Designing a minibinder against a LytR family regulator

How does a small helical protein hold on to a surface that mixes hydrocarbon with charge? The site on this LytR family transcriptional regulator from Gemmatimonadaceae sets leucine, proline and tryptophan beside histidine, arginine and lysine. A binder must cover the oily patches without leaving polar groups stranded. All structures here are modelled, and every verdict on binding is a prediction from a computed interface score.

Target: MPVAAALDDTTARAPRGVRIRVRVVNTSGTSGLARRATQHLRDYGFDVVDFTTGTTDTNADTRIAVHTAHPAWALRLQKALGVGTISTDADTSRYVDLTVFVGRDWRPPAETLRP

Starting binder: SSMEEAFEEFLEKMSKELPQVDKKELSSLFEKNMEKGYEKAKKKGDHNLFLRVMLDLANKKFASKLSEKEQVVFEDIVYEFLAKMLDAFKARDQ

The predicted pose of the binder on its target:
Amino acid sequence: MPVAAALDDTTARAPRGVRIRVRVVNTSGTSGLARRATQHLRDYGFDVVDFTTGTTDTNADTRIAVHTAHPAWALRLQKALGVGTISTDADTSRYVDLTVFVGRDWRPPAETLRP
Amino acid sequence: SSMEEAFEEFLEKMSKELPQVDKKELSSLFEKNMEKGYEKAKKKGDHNLFLRVMLDLANKKFASKLSEKEQVVFEDIVYEFLAKMLDAFKARDQ
Repeated sequence: MPVAAALDDTTARAPRGVRIRVRVVNTSGTSGLARRATQHLRDYGFDVVDFTTGTTDTNADTRIAVHTAHPAWALRLQKALGVGTISTDADTSRYVDLTVFVGRDWRPPAETLRP
Repeated sequence: SSMEEAFEEFLEKMSKELPQVDKKELSSLFEKNMEKGYEKAKKKGDHNLFLRVMLDLANKKFASKLSEKEQVVFEDIVYEFLAKMLDAFKARDQ
């Protein structure tokens, strides 16, 4: 049932039949957040094709860079994460639609699932 | 005027790219719902909520009946329109 409920949230998931390619970069300074964000976004139907650790940024809040002409896809990803400032970035060198720079403000869902 | 311009651009693009979409019905959906959607987003302090809710309404009524390629084009046209309308609502509040 939880998976079916997530699939019914059309504002937070990749549209059926549309491949949205995402790169995730951990800029938070907290180990493992790129992997956790990747799993979370995959659960919401995004095709995370690459995740890595980046340089910790003095502006450590989450940012979503749009490399494509489909900015509505960033709104869907923003909803899935619950955070993220959206900006346009013409850098298409990785051939992904969106890059997520995971910041300190993102709280992985599993963090709150303690009995 | 800026709201009228946004509507004119939206109708022109939709007529050109997706002429099968009932633009009167889509425009009526927006005219009936945008003010309430903006006020809800403003009350919650989250203007992106306006974009998400209004796009979801449009998708639920029109996009599921389009091919996958057509749905992408539809969303792009609608998003551009809604973004301009959001800017116009915010400017009106100042």

The binder meets the target with its third and fourth helices. Each round alters the parent, meaning the best design so far.

1. What does D76K do? Binder D76 lies against target H70 and hydrogen-bonds to it. The substitution is strongly disfavored by the calculation, and no reliable binding mode emerges. Lysine cannot accept a hydrogen bond as a carboxylate does, and it probably brings unwelcome positive charge to a basic site.

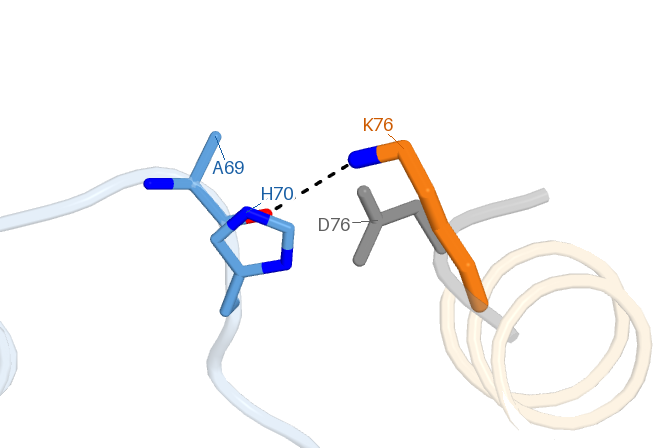
D76K near target A69 and H70, with the old side chain in gray, the new one in orange and target residues in blue. Throughout, dashed lines are the polar contacts of just the one model drawn; the text goes by what most predictions agree on, which may be fewer bonds.

2. How does S27A/E68D/V72E fare? Binder S27 has no steady partner, E68 touches target G17, and V72 rests against target V18, H70 and W73. The variant is far inferior by the score and cannot be placed with confidence. A charge on that largely nonpolar patch is the likeliest cause, though V72E is not tested alone.

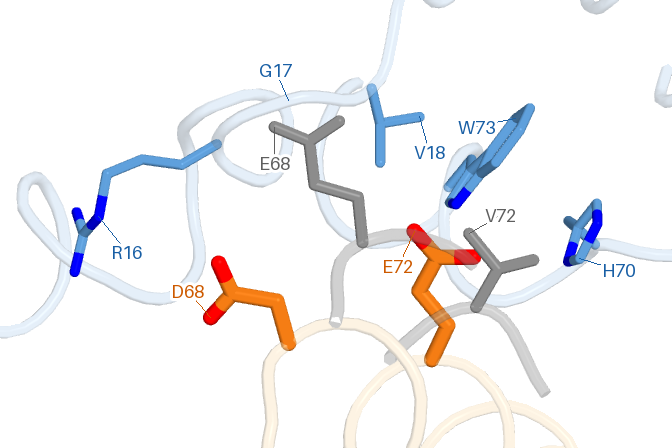
V72E and E68D with target R16, G17, V18, H70 and W73.

3. What about D56N/E75S/Y79V? Binder D56 hydrogen-bonds to target T10 and touches T11, E75 forms a salt bridge with target R76, and Y79 covers target P71, A72 and L75. The modelled interaction gets much weaker, with no dependable pose. Losing either the acids or the broad ring could be responsible.

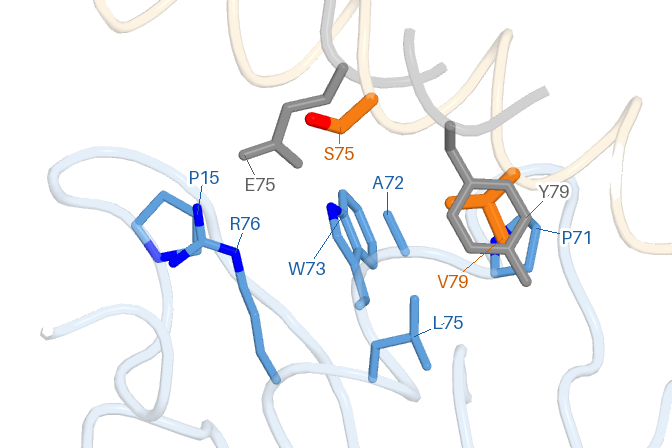
Y79V and E75S with target P71, A72, L75 and R76.

4. What follows from L55M/V72L? Binder L55 only grazes target A72, while V72 sits on target V18, H70 and W73. The pair is expected to enhance affinity greatly and becomes the parent. The binder shifts: M55 reaches target L75, and L72 meets target P15, V18, W73 and R76. Binder D56 gains a salt bridge to target K79, and E68 and K69 touch target P15 and V18 respectively, while N48 and L51 leave target L75 and D56 leaves T11. Longer nonpolar reach plausibly helps, but neither substitution can claim the credit alone.

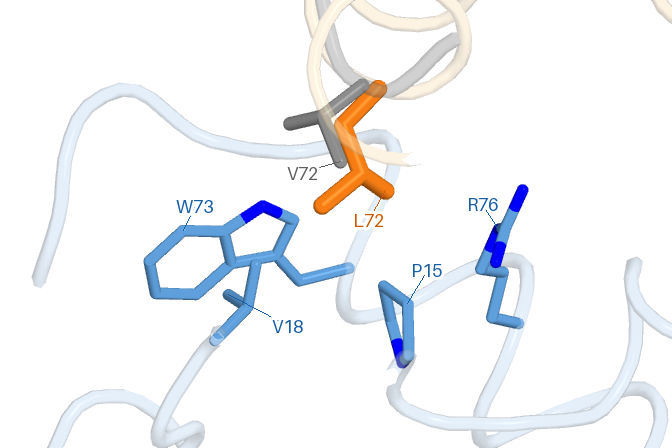
V72L with target P15, V18, W73 and R76, the old binder laid onto the new pose.

5. How does the new parent respond to R52W? Binder R52 now just brushes target L75 and Q78. The change is predicted to be highly deleterious, leaving the complex uncertain. Such light contacts explain little, though a rigid indole may fit poorly in this arrangement.

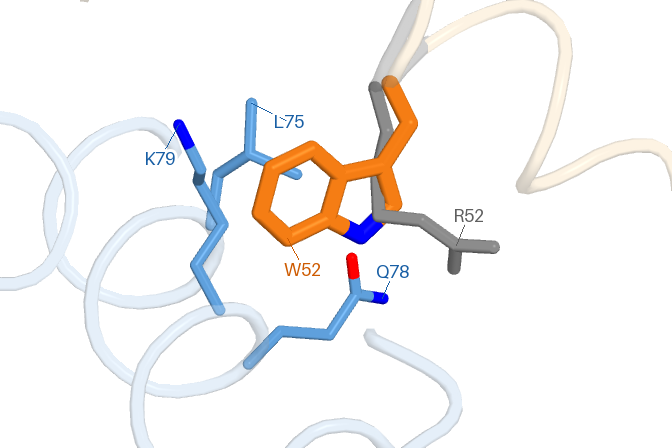
R52W laid onto the parent's pose, with target L75, Q78 and K79.

6. And L72Y? Binder L72 nestles among target P15, V18, W73 and R76. Tyrosine is far inferior by the score and yields no convincing pose. Its long ring and polar tip probably exceed what this patch accommodates.

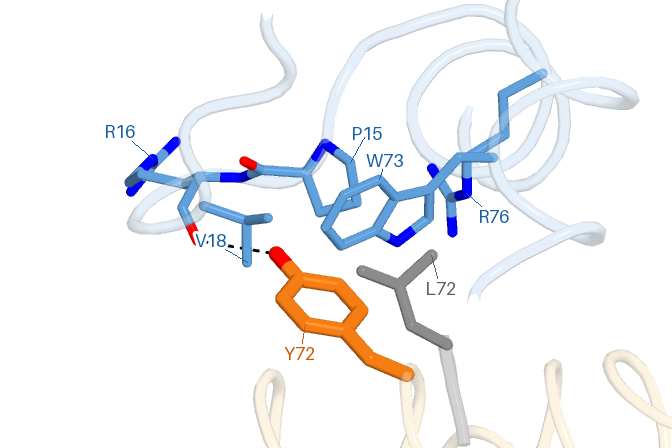
L72Y with target P15, V18, W73 and R76.

7. What does D76E/Y79F bring? Binder D76 hydrogen-bonds to target H70 and to the backbone of target A72, and Y79 lies on target P71 and L75. Predicted affinity falls sharply. E76 keeps the H70 bond and touches A72 but loses the backbone bond, F79 covers P71, A72 and L75, and binder K69 leaves target V18. Aspartate's exact reach may matter, although the missing tyrosine hydroxyl could also contribute.

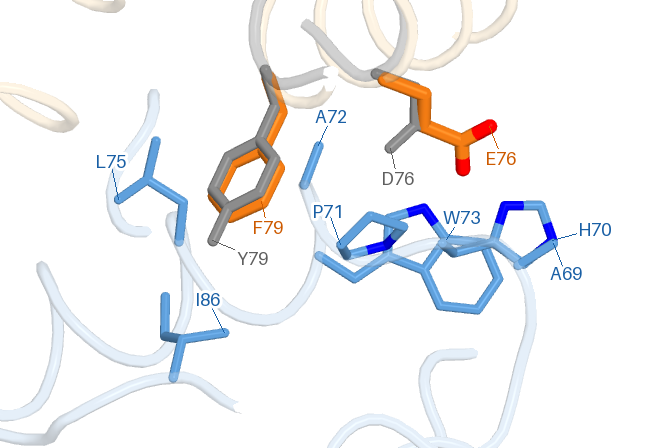
D76E and Y79F with target H70, P71, A72 and L75.

8. Where does D56Q/L72N lead? Binder D56 pairs with target K79, and L72 covers the patch around target V18 and W73. The calculation heavily disfavors the two amides and settles on no trustworthy pose. One removes a charge pair and the other puts a polar group on hydrocarbon, so either may be costly.

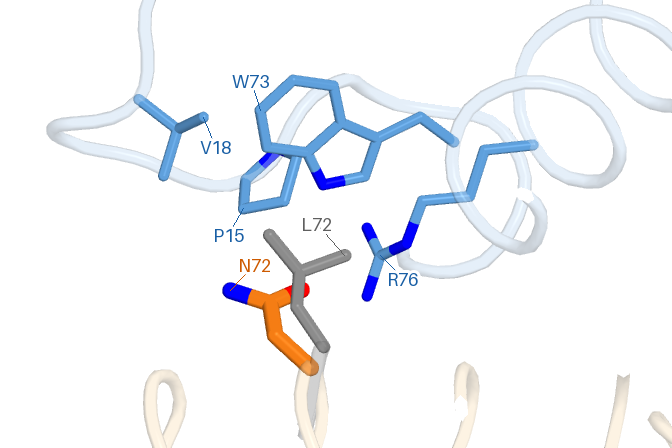
L72N with target P15, V18, W73 and R76.

9. What is the effect of Y79R? The binder's tyrosine rests on target P71 and L75. The modelled interaction gets much weaker, and the docking becomes unreliable. Arginine presumably replaces the ring poorly on these nonpolar residues, while adding positive charge near a basic surface.

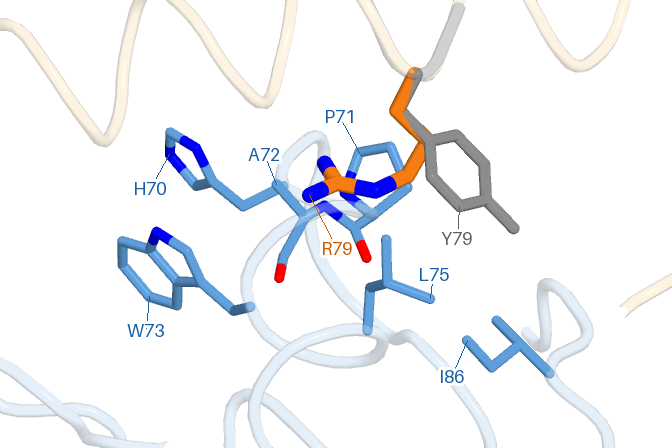
Y79R laid onto the parent's pose, with target P71, A72 and L75.

10. Now what of L72E/D76E? Binder L72 contacts target P15, V18, W73 and R76, while D76 bonds to target H70 and the A72 backbone. This combination is expected to reduce affinity severely, and no clear pose is found. Glutamate at either position has already appeared in a poor variant, so a basic target evidently does not welcome acid in just any form or place.

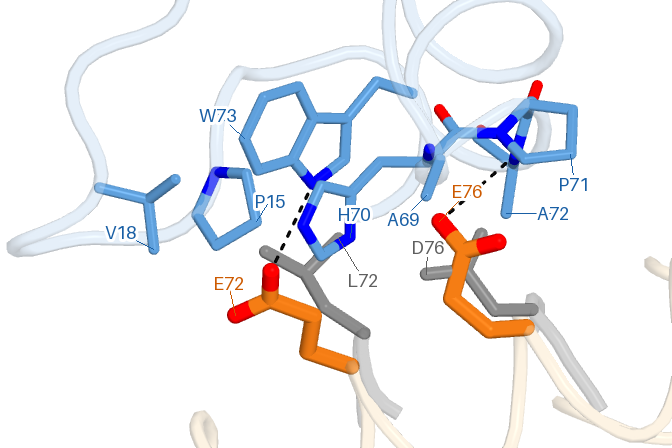
D76E and L72E with target V18, H70, A72 and W73.

11. How does N48T/D76V compare? Binder N48 skims target Q78, G84, T85 and I86, and D76 holds its bonds to target H70 and A72. The variant is far inferior by the score, without a credible placement. Valine cannot make those side-chain bonds, which seems more serious than disturbing the light contacts at 48.

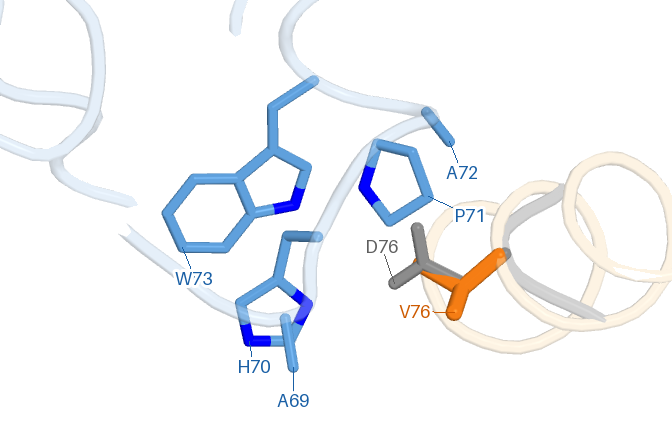
D76V laid onto the parent's pose, with target H70, P71 and A72.

12. And N48Q/D76P, at the same positions? Binder N48 again starts with only glancing contacts, and D76 with its bonds to target H70 and A72. The pair is predicted to be strongly deleterious, with the pose unresolved. Proline removes the carboxylate and may also distort the fourth helix.

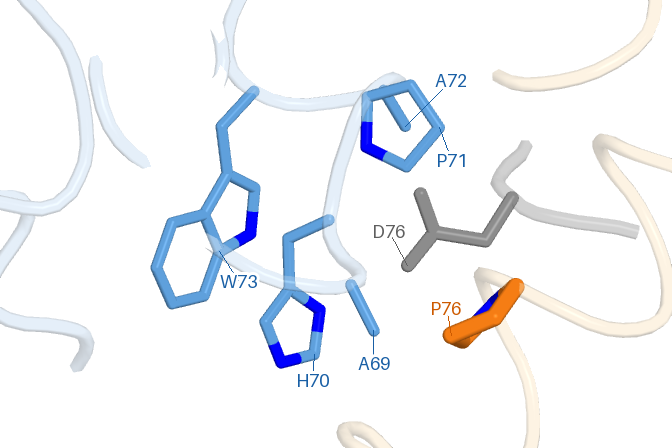
D76P with target H70, P71 and A72.

13. What does E68D do by itself? Binder E68 leans on target P15. The substitution is favored by the calculation and is carried forward. The shorter D68 touches the same proline, so the contacts do not explain the gain. The result does hint that E68D was not the trouble in round 2, although the parent differed.

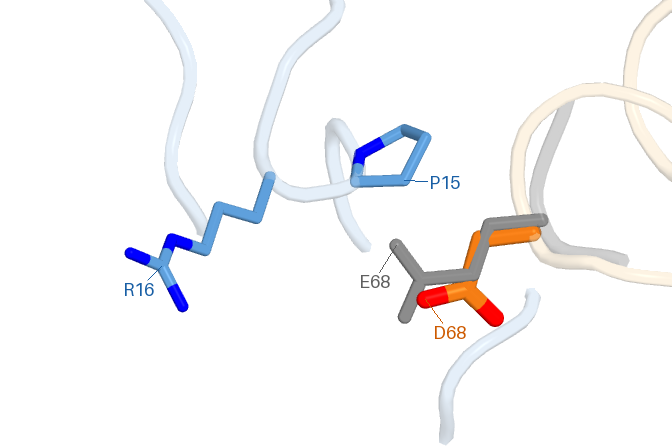
E68D with target P15 and R16.

14. How does R52W behave on this parent? Binder R52 here contacts target M1 and L75. The modelled interaction gets much weaker. Yet W52 lies along target L75, Q78 and K79 and hydrogen-bonds to Q78. These contacts do not account for the loss, a reminder that a plausible local fit need not improve the whole interface.

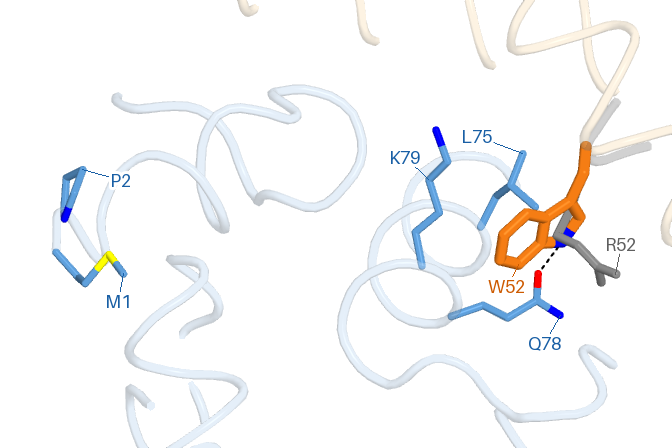
R52W with target M1, L75, Q78 and K79.

15. What happens with R52W/N59L/L72V? Binder R52 touches target M1 and L75, N59 touches target T11, and L72 occupies the patch around target V18 and W73. The trio is predicted to be beneficial and becomes the parent. The pose moves, and W52 spans target L75, Q78, K79 and G82, bonding to Q78. V72 sits on target H70 and W73, while L59 only grazes target T11 and R76. Binder N48 regains its bond to target Q78 and L51 returns to target L75, as D68 and K69 release target P15 and V18. Since R52W alone was disfavored, N59L, L72V or both seem to allow a pose that suits the tryptophan.

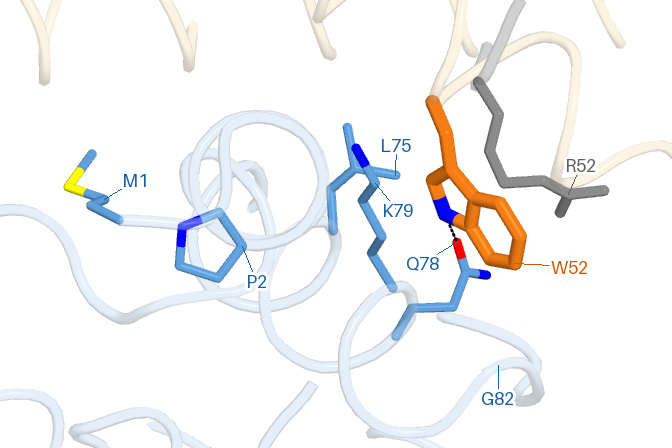
R52W with target L75, Q78, K79 and G82.

16. What comes of W52D/D56R/E75F? Binder W52 covers the stretch from target L75 to G82, D56 bonds to target T11 and pairs with K79, and E75 pairs with target R76. Affinity is expected to drop steeply, and no pose is dependable. The variant gives up the indole and the acids of both salt bridges, and it probably sets arginine against the target's lysine.

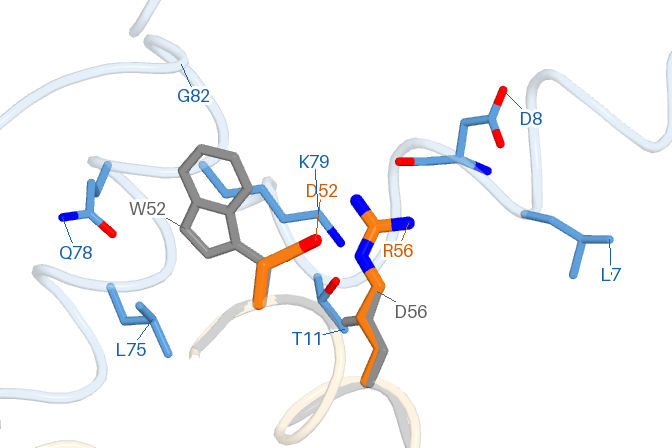
W52D and D56R laid onto the parent's pose, with target T11, L75, Q78 and K79.

17. What about D56N/E75K/Y79N? The binder's acids pair with target K79 and R76, and Y79 covers target P71, A72, L75 and I86. The calculation strongly disfavors the set and leaves its placement in doubt. Neutralizing one acid, reversing another and removing the ring are all plausible causes.

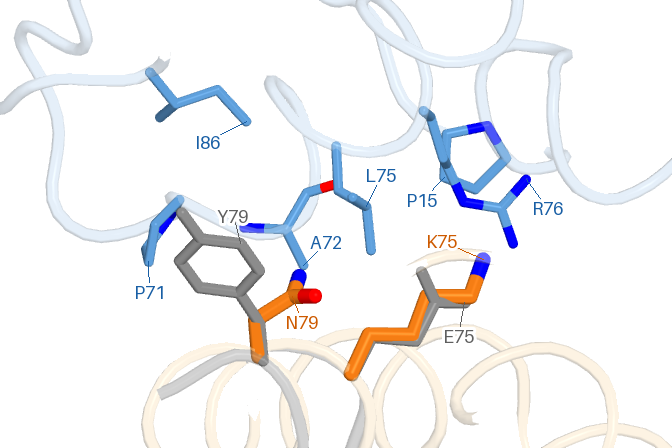
Y79N and E75K laid onto the parent's pose, with target P71, L75, R76 and I86.

18. How does D56L/D76S/E80I fare? Binder D56 engages target T11 and K79, D76 engages target H70, P71 and A72, and E80 brushes target P71. The variant is far inferior by the score, with no secure pose. Losing the two well-connected aspartates probably matters more than replacing the peripheral glutamate.

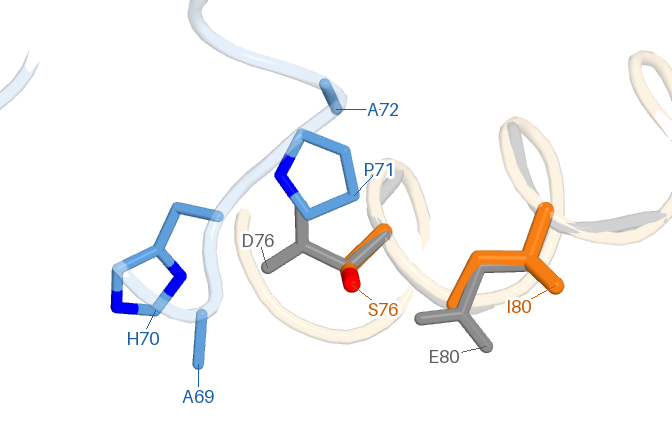
D76S and E80I laid onto the parent's pose, with target H70, P71 and A72.

The best design is that of round 15, far superior to the start by the score and with a confidently predicted interface. It carries R52W/L55M/N59L/E68D, with position 72 back at valine.

Final binder: SSMEEAFEEFLEKMSKELPQVDKKELSSLFEKNMEKGYEKAKKKGDHNLFLWVMMDLALKKFASKLSDKEQVVFEDIVYEFLAKMLDAFKARDQ

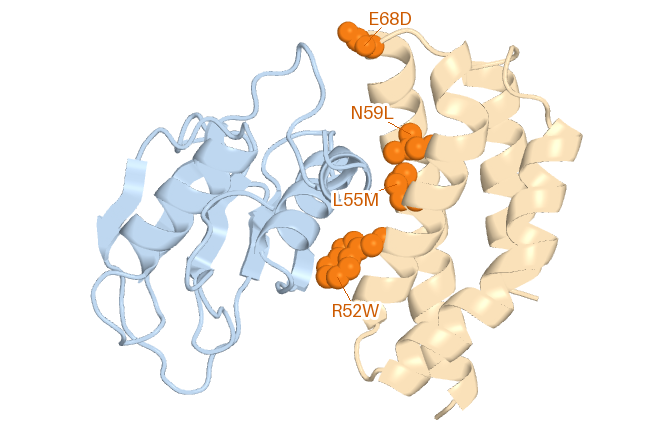
The final complex, with the target in pale blue, the binder in pale orange and side chains that differ from the start as orange spheres.

So what does this target want? The predictions favor nonpolar cover for target L75, supplied by binder L51, W52, M55 and Y79, with the tyrosine also spanning target P71, A72 and I86. Binder N48 and W52 hydrogen-bond to target Q78, but the tryptophan is favored only together with L59 and V72. Position 72 does best with a modest aliphatic side chain, valine or leucine, against target W73.

Around this core, the predictions favor well-placed acids: binder D56 for target K79, D68 for target R16, E75 for target R76, and especially D76 for target H70 and the A72 backbone. They argue against lysine at 76, arginine at 79, and aromatic or polar residues at 72. Every variant that replaces D56, E75, D76 or Y79 is disfavored, even when the replacement is a close relative, although most carry several substitutions and so leave the individual costs uncertain.